# Side-chain changes in a minibinder against Lachesin-like

The starting design was an 82-residue minibinder with three helices, the first two of which lay across strands and loops of a Lachesin-like protein from Diprioninae. All structures and outcomes here came from computation, not experiment.

Target sequence: MNSFHVYLVFLAVTLRTATLQDRPAITYISPKQIKAVGDAVSLSCVADNAVDIPVLWTKVAEHTLYISSGSALVVPDNRYSVATHRNATSLEFTLTISNLQLIDAGLYKCVLSIGPENRPSADVELNVRQPSQ

Starting design: SLEELEEQLKEIIFFAVYEQMIEFGYSAKRVLKIVKIIMKFFLFKNGVDPEDKKKIFKRVLKKAKEFIKKVEEEIKKEKKKQ

A model of the two together, with the target as the first chain:
């Protein structure tokens, strides 16, 4: 078996496995968070095979709060920050909110914007309570 | 880079247009106002200087208006099927 033949077999195998296993997907979202006013929270979302796919953080409200796209923030509030961490095939997108206030409570969404009608998402609920004594 | 920021802004804007018009049923006029607000916050937060801010705002707004029109046309198509 020559080098050219081995290359063609390798290419065919990788293409087949890519179409079966490499679809972009959210594979992890932080569980429900219960925090006190003044605390900080980190909400993590892990996506596989999403290297070139826009990942957004939003908050569900009467008018959607658009927080970030990738590492770029939209919100003017300096309490918000985002970080990305890359592994071989996965990306972790972490939204951190410091000095939590009651108004920060609600449902946050991590969204893979693959296309106009292909936007898989995962939700995480944040509850914020008055400080405990 | 500035080019990277402009692409990130376009992705947020296209997501917002589709969500606001399709899921929430807002008019194109209302959604355009929301888009301008998002763009102003984004460019301010990411420290874009005034000259580049003007250029990026103009380019992205043009693309947003084009996309709003396409989504309006898709909404009309779906209503004709009913």
């Amino acid at each position: 078996m020559n080098s050219f033949h081995v290359y063609l077999v390798f290419l065919a195998v990788t293409l087949r496995t890519a179409t079966l296993q490499d679809r972009p997907a959210i594979t992890y979202i932080s569980p429900k968070q219960i925090k006190a006013v003044g605390d900080a929270v980190s909400l993590s979302c892990v996506a596989d095979n999403a290297v070139d796919i826009p990942v957004l953080w939003t908050k569900v409200a009467e008018h959607t709060l658009y927080i970030s796209s990738g590492s770029a923030l939209v919100v003017p509030d300096n309490r918000y920050s985002v970080a990305t961490h890359r592994n071989a095939t996965s990306l972790e997108f972490t939204l951190t909110i410091s000095n939590l206030q009651l108004i920060d409570a609600g449902l946050y969404k991590c969204v893979l914007s693959i296309g106009p009608e292909n936007r898989p998402s995962a939700d995480v609920e944040l509850n914020v309570r008055q400080p405990s004594q | 880079s500035l080019e990277e920021l402009e692409e990130q802004l376009k992705e947020i804007i296209f997501f917002a247009v589709y969500e606001q018009m399709i899921e929430f049923g807002y008019s194109a006029k209302r959604v355009l106002k929301i888009v301008k607000i998002i763009m102003k916050f984004f460019l301010f937060k990411n420290g874009v200087d005034p000259e580049d801010k003007k250029k990026i705002f103009k380019r992205v707004l043009k693309k947003a208006k084009e996309f709003i029109k396409k989504v309006e046309e898709e909404i009309k198509k779906e209503k004709k099927k009913q």

On binder helix 1, Ile12 and Phe15 rested against the target's Leu56 and Tyr66, while Glu19 hydrogen-bonded to its Thr64 and Tyr66. Helix 2 ran beside the target loop from Ala72 to Asn78.

## Alanine in place of Glu11

In silico, alanine in place of Glu11 was predicted to raise affinity greatly. Both residues touched the target's Pro54 from helix 1, so alanine probably offered the same nonpolar contact without the cost of shielding a charge from water. Binder Asn46 and Phe67 also gained contacts with target Ala72 and Pro116, respectively, while binder Gln8 left Ala72. The change was kept.

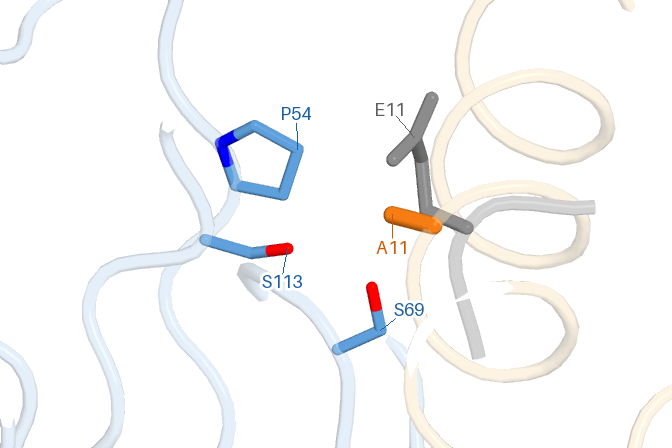
Alanine in place of Glu11 near target Pro54, Ser69 and Ser113, with the old side chain gray, the new one orange and target residues blue. Here and below, any dashes link polar atoms that lie close in one sampled model; some don't hold up in repeat predictions, and the text doesn't count them.

## Isoleucine in place of Gln8, tyrosine in place of Phe42

With isoleucine in place of Gln8 and tyrosine in place of Phe42, binding was expected to fall far below the best design so far. Gln8, on helix 1, had made a backbone hydrogen bond with target Ser69, and Phe42, on helix 2, had covered target Ala72 and Val74. The variant could not be placed reliably, and neither change could be blamed alone.

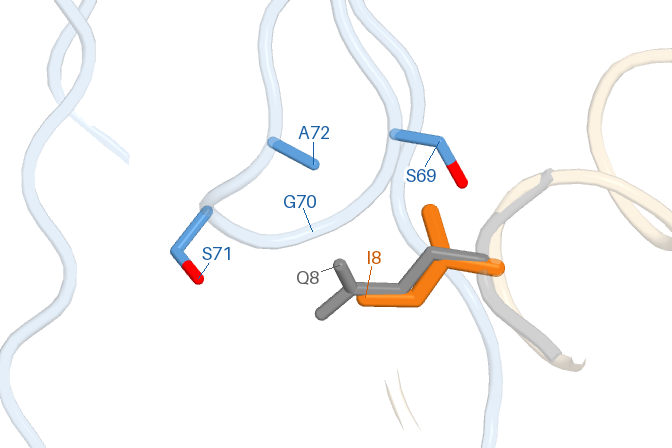
Isoleucine in place of Gln8, overlaid on the earlier pose beside target Ser69 to Ala72.

## Histidine in place of Glu19

The design with histidine in place of Glu19 was a far weaker predicted binder than the best so far. No dependable binding arrangement emerged. A mostly neutral ring presumably could not reproduce the carboxylate's hydrogen bonds to target Thr64 and Tyr66.

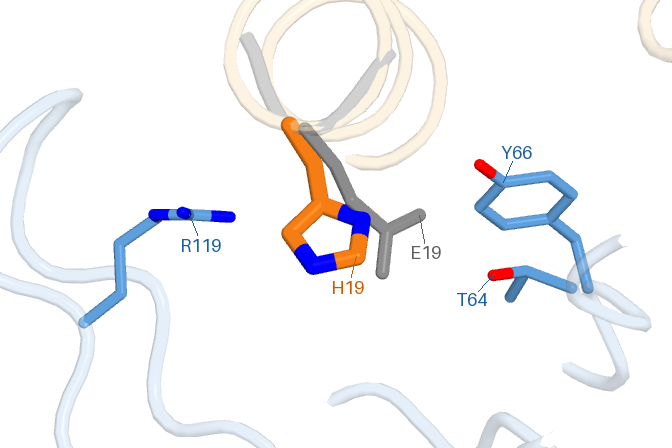
Histidine in place of Glu19, overlaid on the earlier pose with target Thr64, Tyr66 and Arg119.

## Glycine in place of Ala16, arginine in place of Lys45

With glycine in place of Ala16 and arginine in place of Lys45, the design performed worse in the model than the best so far. On helix 2, arginine traded lysine's hydrogen bond to target Asn78 for bonds to the backbone of Val75 and Tyr80. On helix 1, glycine only grazed target Tyr66, where alanine had sat snugly, and glycine also tends to loosen helices. This design alone could not separate the two effects.

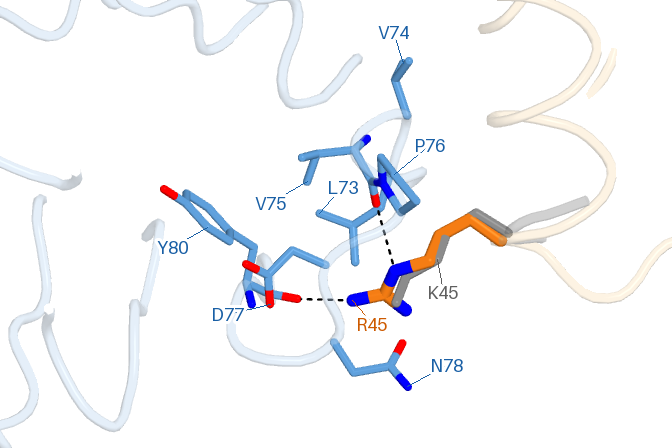
Arginine in place of Lys45, with target Leu73 to Asn78 and Tyr80.

## Leucine in place of Ala16

Leucine in place of Ala16 was predicted to lower affinity sharply. Leucine still met target Tyr66, but binder Ile38 lost its contact with that ring, and binder Glu23 lost a salt bridge to target Arg119. The extra bulk may have wedged the surfaces apart.

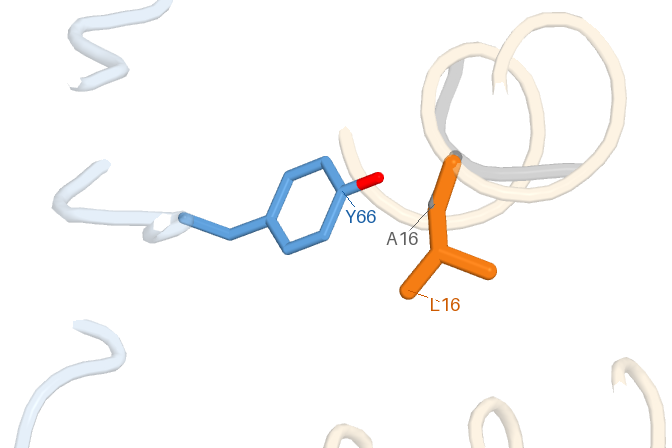
Leucine in place of Ala16, beside target Tyr66.

## Phenylalanine in place of Lys45

With phenylalanine in place of Lys45, binding was expected to drop steeply from the best design so far. Lysine had lain along target Leu73 and hydrogen-bonded to Asn78. The variant's position was uncertain, but a rigid ring with no hydrogen-bond donor plausibly suited this loop poorly.

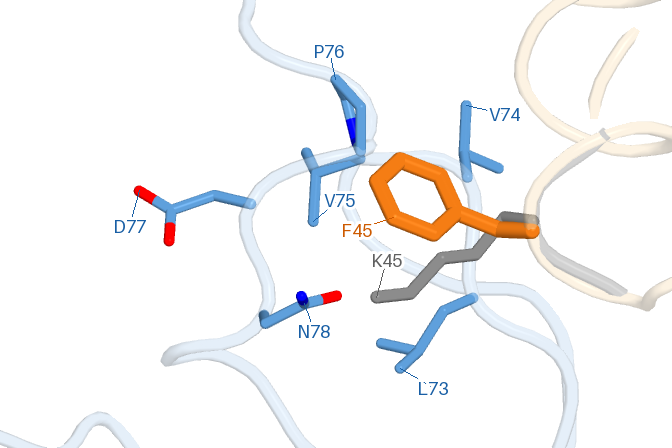
Phenylalanine in place of Lys45, overlaid on the earlier pose with target Leu73 to Asn78.

## Arginine in place of Lys45

The design with only arginine in place of Lys45 was a stronger predicted binder than the best so far, and was carried forward. Arginine kept the contact with target Leu73, added Pro76, and exchanged the Asn78 hydrogen bond for bonds to the backbone of Val75 and Tyr80. Its broad guanidinium group is well suited to bridging backbone carbonyls. Binder Gln8 also gained hydrogen bonds to target Ser69 and Gly70. This result pointed to glycine as the liability in the earlier pair.

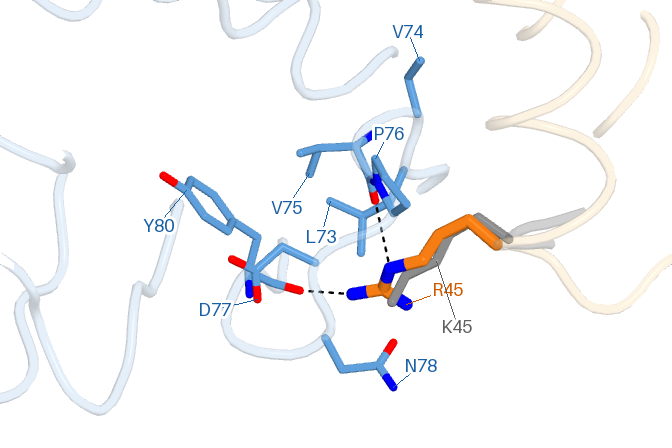
Arginine in place of Lys45, with target residues including Leu73, Val75, Pro76 and Tyr80.

## Arginine in place of Glu4, methionine in place of Phe42

With arginine in place of Glu4 and methionine in place of Phe42, the design was computed to perform better than the best so far, and both changes stayed. The contacts did not readily explain why. On helix 1, Glu4 had lacked a lasting partner, and arginine sat near the like charge of target Arg86. Methionine retained target Val74 but lost Ala72. Meanwhile, binder Gln8 shifted hydrogen bonds from target Ser69 and Gly70 to Ser71.

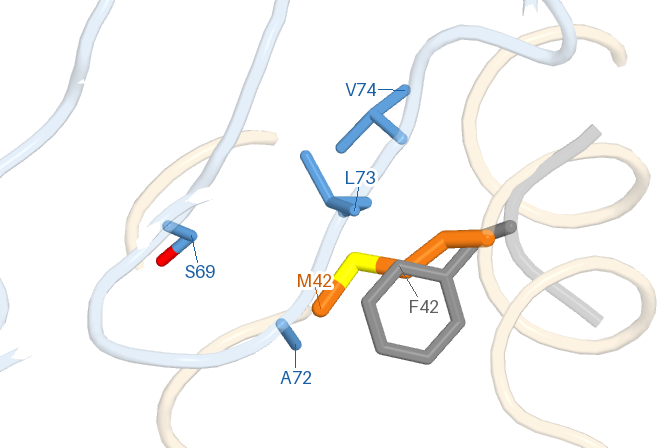
Methionine in place of Phe42, with target Ser69, Ala72, Leu73 and Val74.

## Methionine in place of Phe15, serine in place of Glu19

In silico, methionine in place of Phe15 with serine in place of Glu19 lowered predicted affinity greatly. Phe15 had nestled among target Leu56, Thr58, Tyr66, Val111 and Arg119, whereas the variant found no convincing fit. Methionine lacks the flat ring, and serine was probably too short to reach glutamate's partners, so either could have contributed.

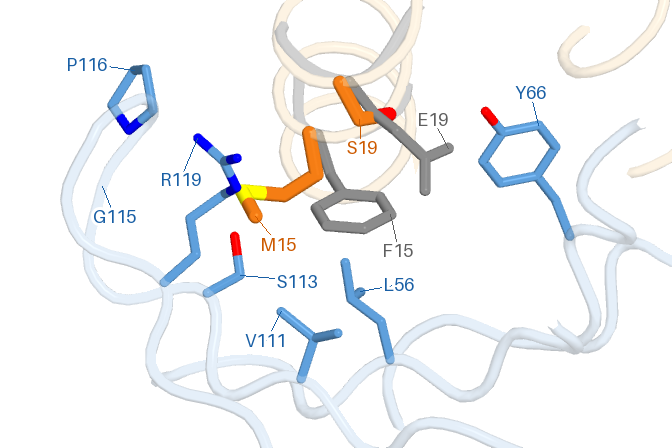
Methionine in place of Phe15 and serine in place of Glu19, overlaid on the earlier pose near target Leu56, Tyr66, Val111 and Arg119.

## Threonine in place of Gln8, leucine in place of Arg45

With threonine in place of Gln8 and leucine in place of Arg45, binding was expected to fall far short of the best design so far. The modelled complex was unreliable. Threonine may have been too short for glutamine's hydrogen bonds to target Ser71, and leucine's side chain could not replace arginine's bonds to the target backbone at Val75, Asp77 and Tyr80.

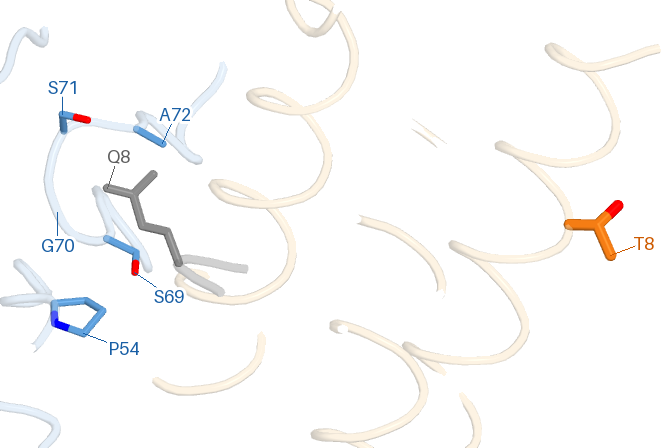
Threonine in place of Gln8, overlaid on the earlier pose with target Pro54 and Ser69 to Ala72.

## Methionine in place of Ile12, tyrosine in place of Glu74

The design with methionine in place of Ile12 and tyrosine in place of Glu74 was a much weaker predicted binder than the best so far. Ile12 had sat against target Leu56, Tyr66, Ser69 and Val74, while Glu74, on helix 3, had been near the like charge of target Glu117. Disturbed central packing was a plausible cause, but paired changes and an uncertain placement left that open.

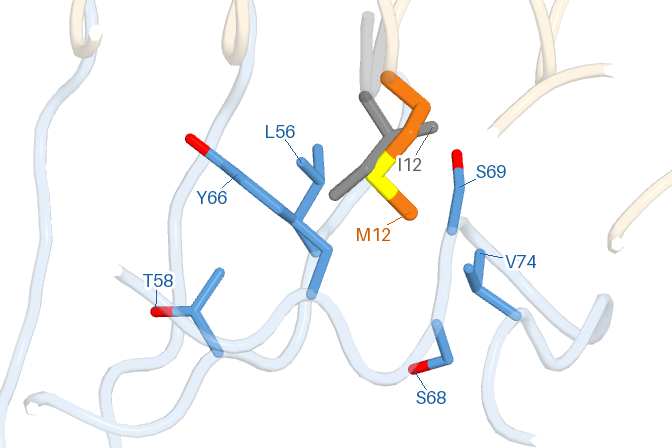
Methionine in place of Ile12, with target Leu56, Tyr66, Ser69 and Val74.

## Valine in place of Ile12 and Glu19

With valine in place of both Ile12 and Glu19, the design performed far worse in the model than the best so far. It had no well-defined position on the target. Valine shortened the hydrophobic side chain at 12 and removed the hydrogen-bonding group at 19, and either loss might have mattered.

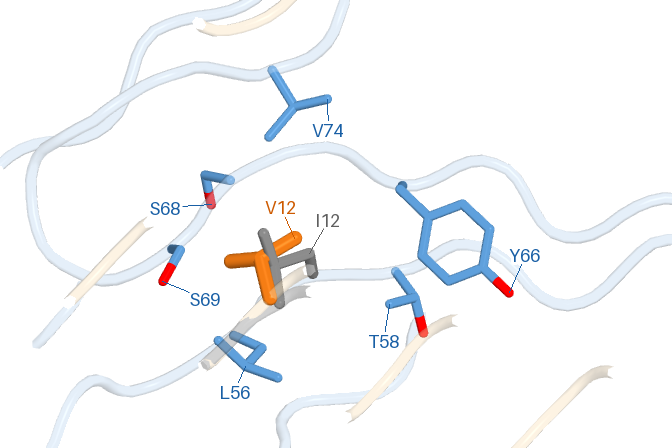
Valine in place of Ile12, overlaid on the earlier pose with target Leu56, Tyr66, Ser69 and Val74.

## Aspartate in place of Glu51

Aspartate in place of Glu51 was predicted to leave affinity about the same. Neither residue made lasting contact with the target from this helix 3 site, and the change was not kept.

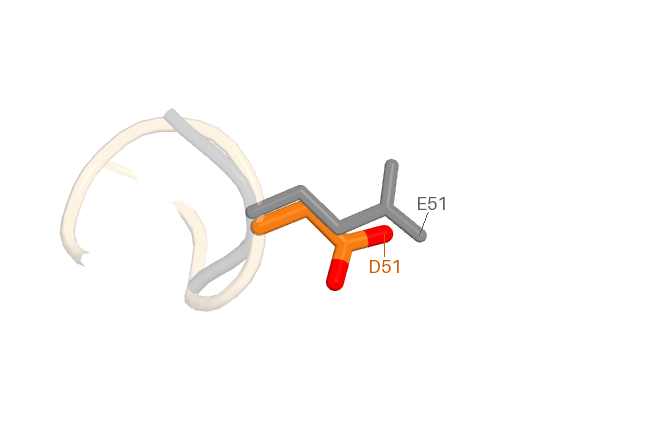
Aspartate in place of Glu51, with no target residue close enough to draw.

## Tyrosine in place of Phe15, asparagine in place of Phe41

With tyrosine in place of Phe15 and asparagine in place of Phe41, binding was expected to increase over the best design so far, and both were kept. Tyrosine held an aromatic ring against target Leu56, Tyr66, Val111 and Arg119, though it lost Thr58. On helix 2, Phe41 had leaned on target Pro76, whereas asparagine just brushed Val74 and Pro76. More polar groups may have suited partly exposed sites, but the contacts showed no clear source of the gain.

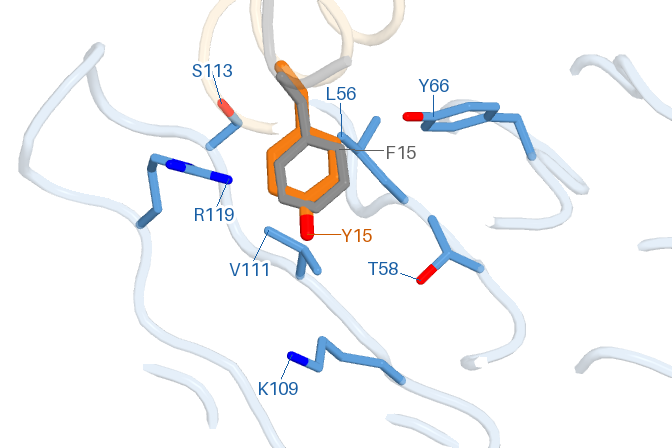
Tyrosine in place of Phe15, with target residues including Leu56, Tyr66, Val111 and Arg119.

## Glutamate in place of Phe14

The design with glutamate in place of Phe14 was predicted to bind about as well as the best so far. Neither side chain engaged the target steadily from this helix 1 site. Binder Arg45 gained contact with target Pro76, while binder Gln8 lost its bond to the target's Ser71 backbone. Phe14 stayed.

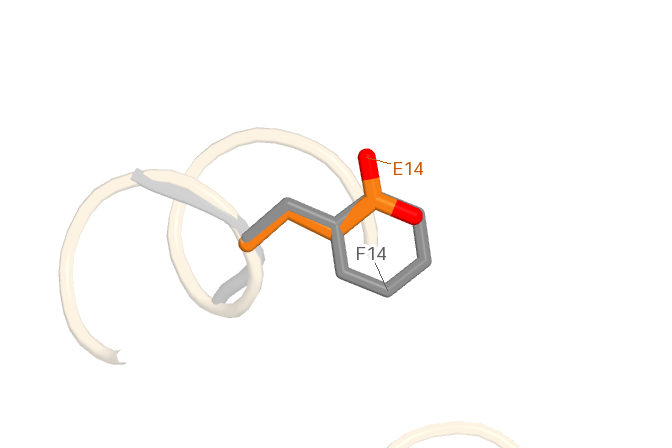
Glutamate in place of Phe14, with no target residue near enough to show.

## Leucine in place of Glu19

With leucine in place of Glu19, the design was computed to perform far worse than the best so far. It could not be positioned with confidence. Leucine is roughly glutamate's size but nonpolar, which suggested that the hydrogen bonds to target Thr64 and Tyr66 mattered more than filling the space.

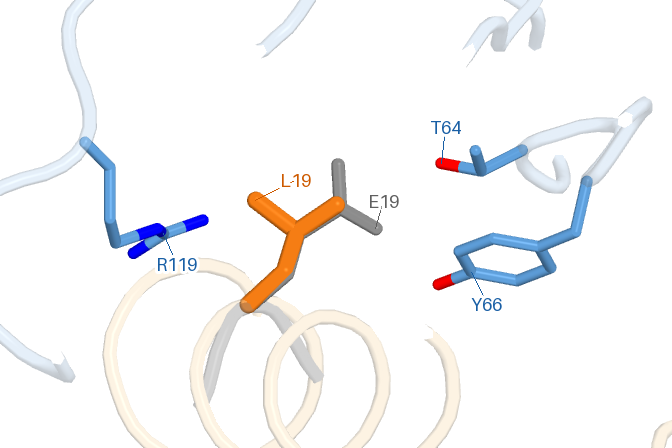
Leucine in place of Glu19, overlaid on the earlier pose with target Thr64, Tyr66 and Arg119.

## The resulting design and what the target favored

The best design overall carried Arg4, Ala11, Tyr15, Asn41, Met42 and Arg45. It was predicted to bind far better than the start, with a confidently modelled interface.

Final design: SLERLEEQLKAIIFYAVYEQMIEFGYSAKRVLKIVKIIMKNMLFRNGVDPEDKKKIFKRVLKKAKEFIKKVEEEIKKEKKKQ

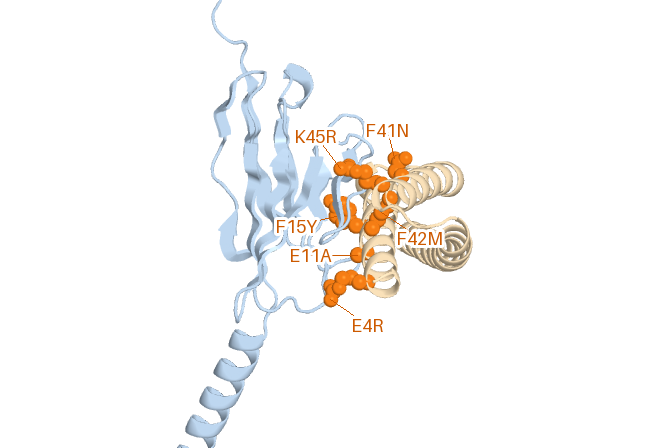
The final complex, with the target pale blue, the binder pale orange and side chains that differ from the start as orange spheres.

The predictions favored a binder built around the target's Leu56 and Tyr66, with isoleucine at binder position 12, an aromatic ring at 15, alanine at 16 and a hydrogen-bonding glutamate at 19. Around that center, they favored alanine at 11 against target Pro54, glutamine at 8 beside target Ser69 to Ser71, and arginine at 45 to reach the target backbone around Val75 to Tyr80. The evidence for 8, 12 and 15, like that for 4, 41 and 42, came only from paired changes and was less certain.

The changes at 14 and 51, away from the interface, made little difference. The predictions argued against glutamate at 11, a bulky residue or probably glycine at 16, a nonpolar side chain at 45, and giving up the carboxylate at 19.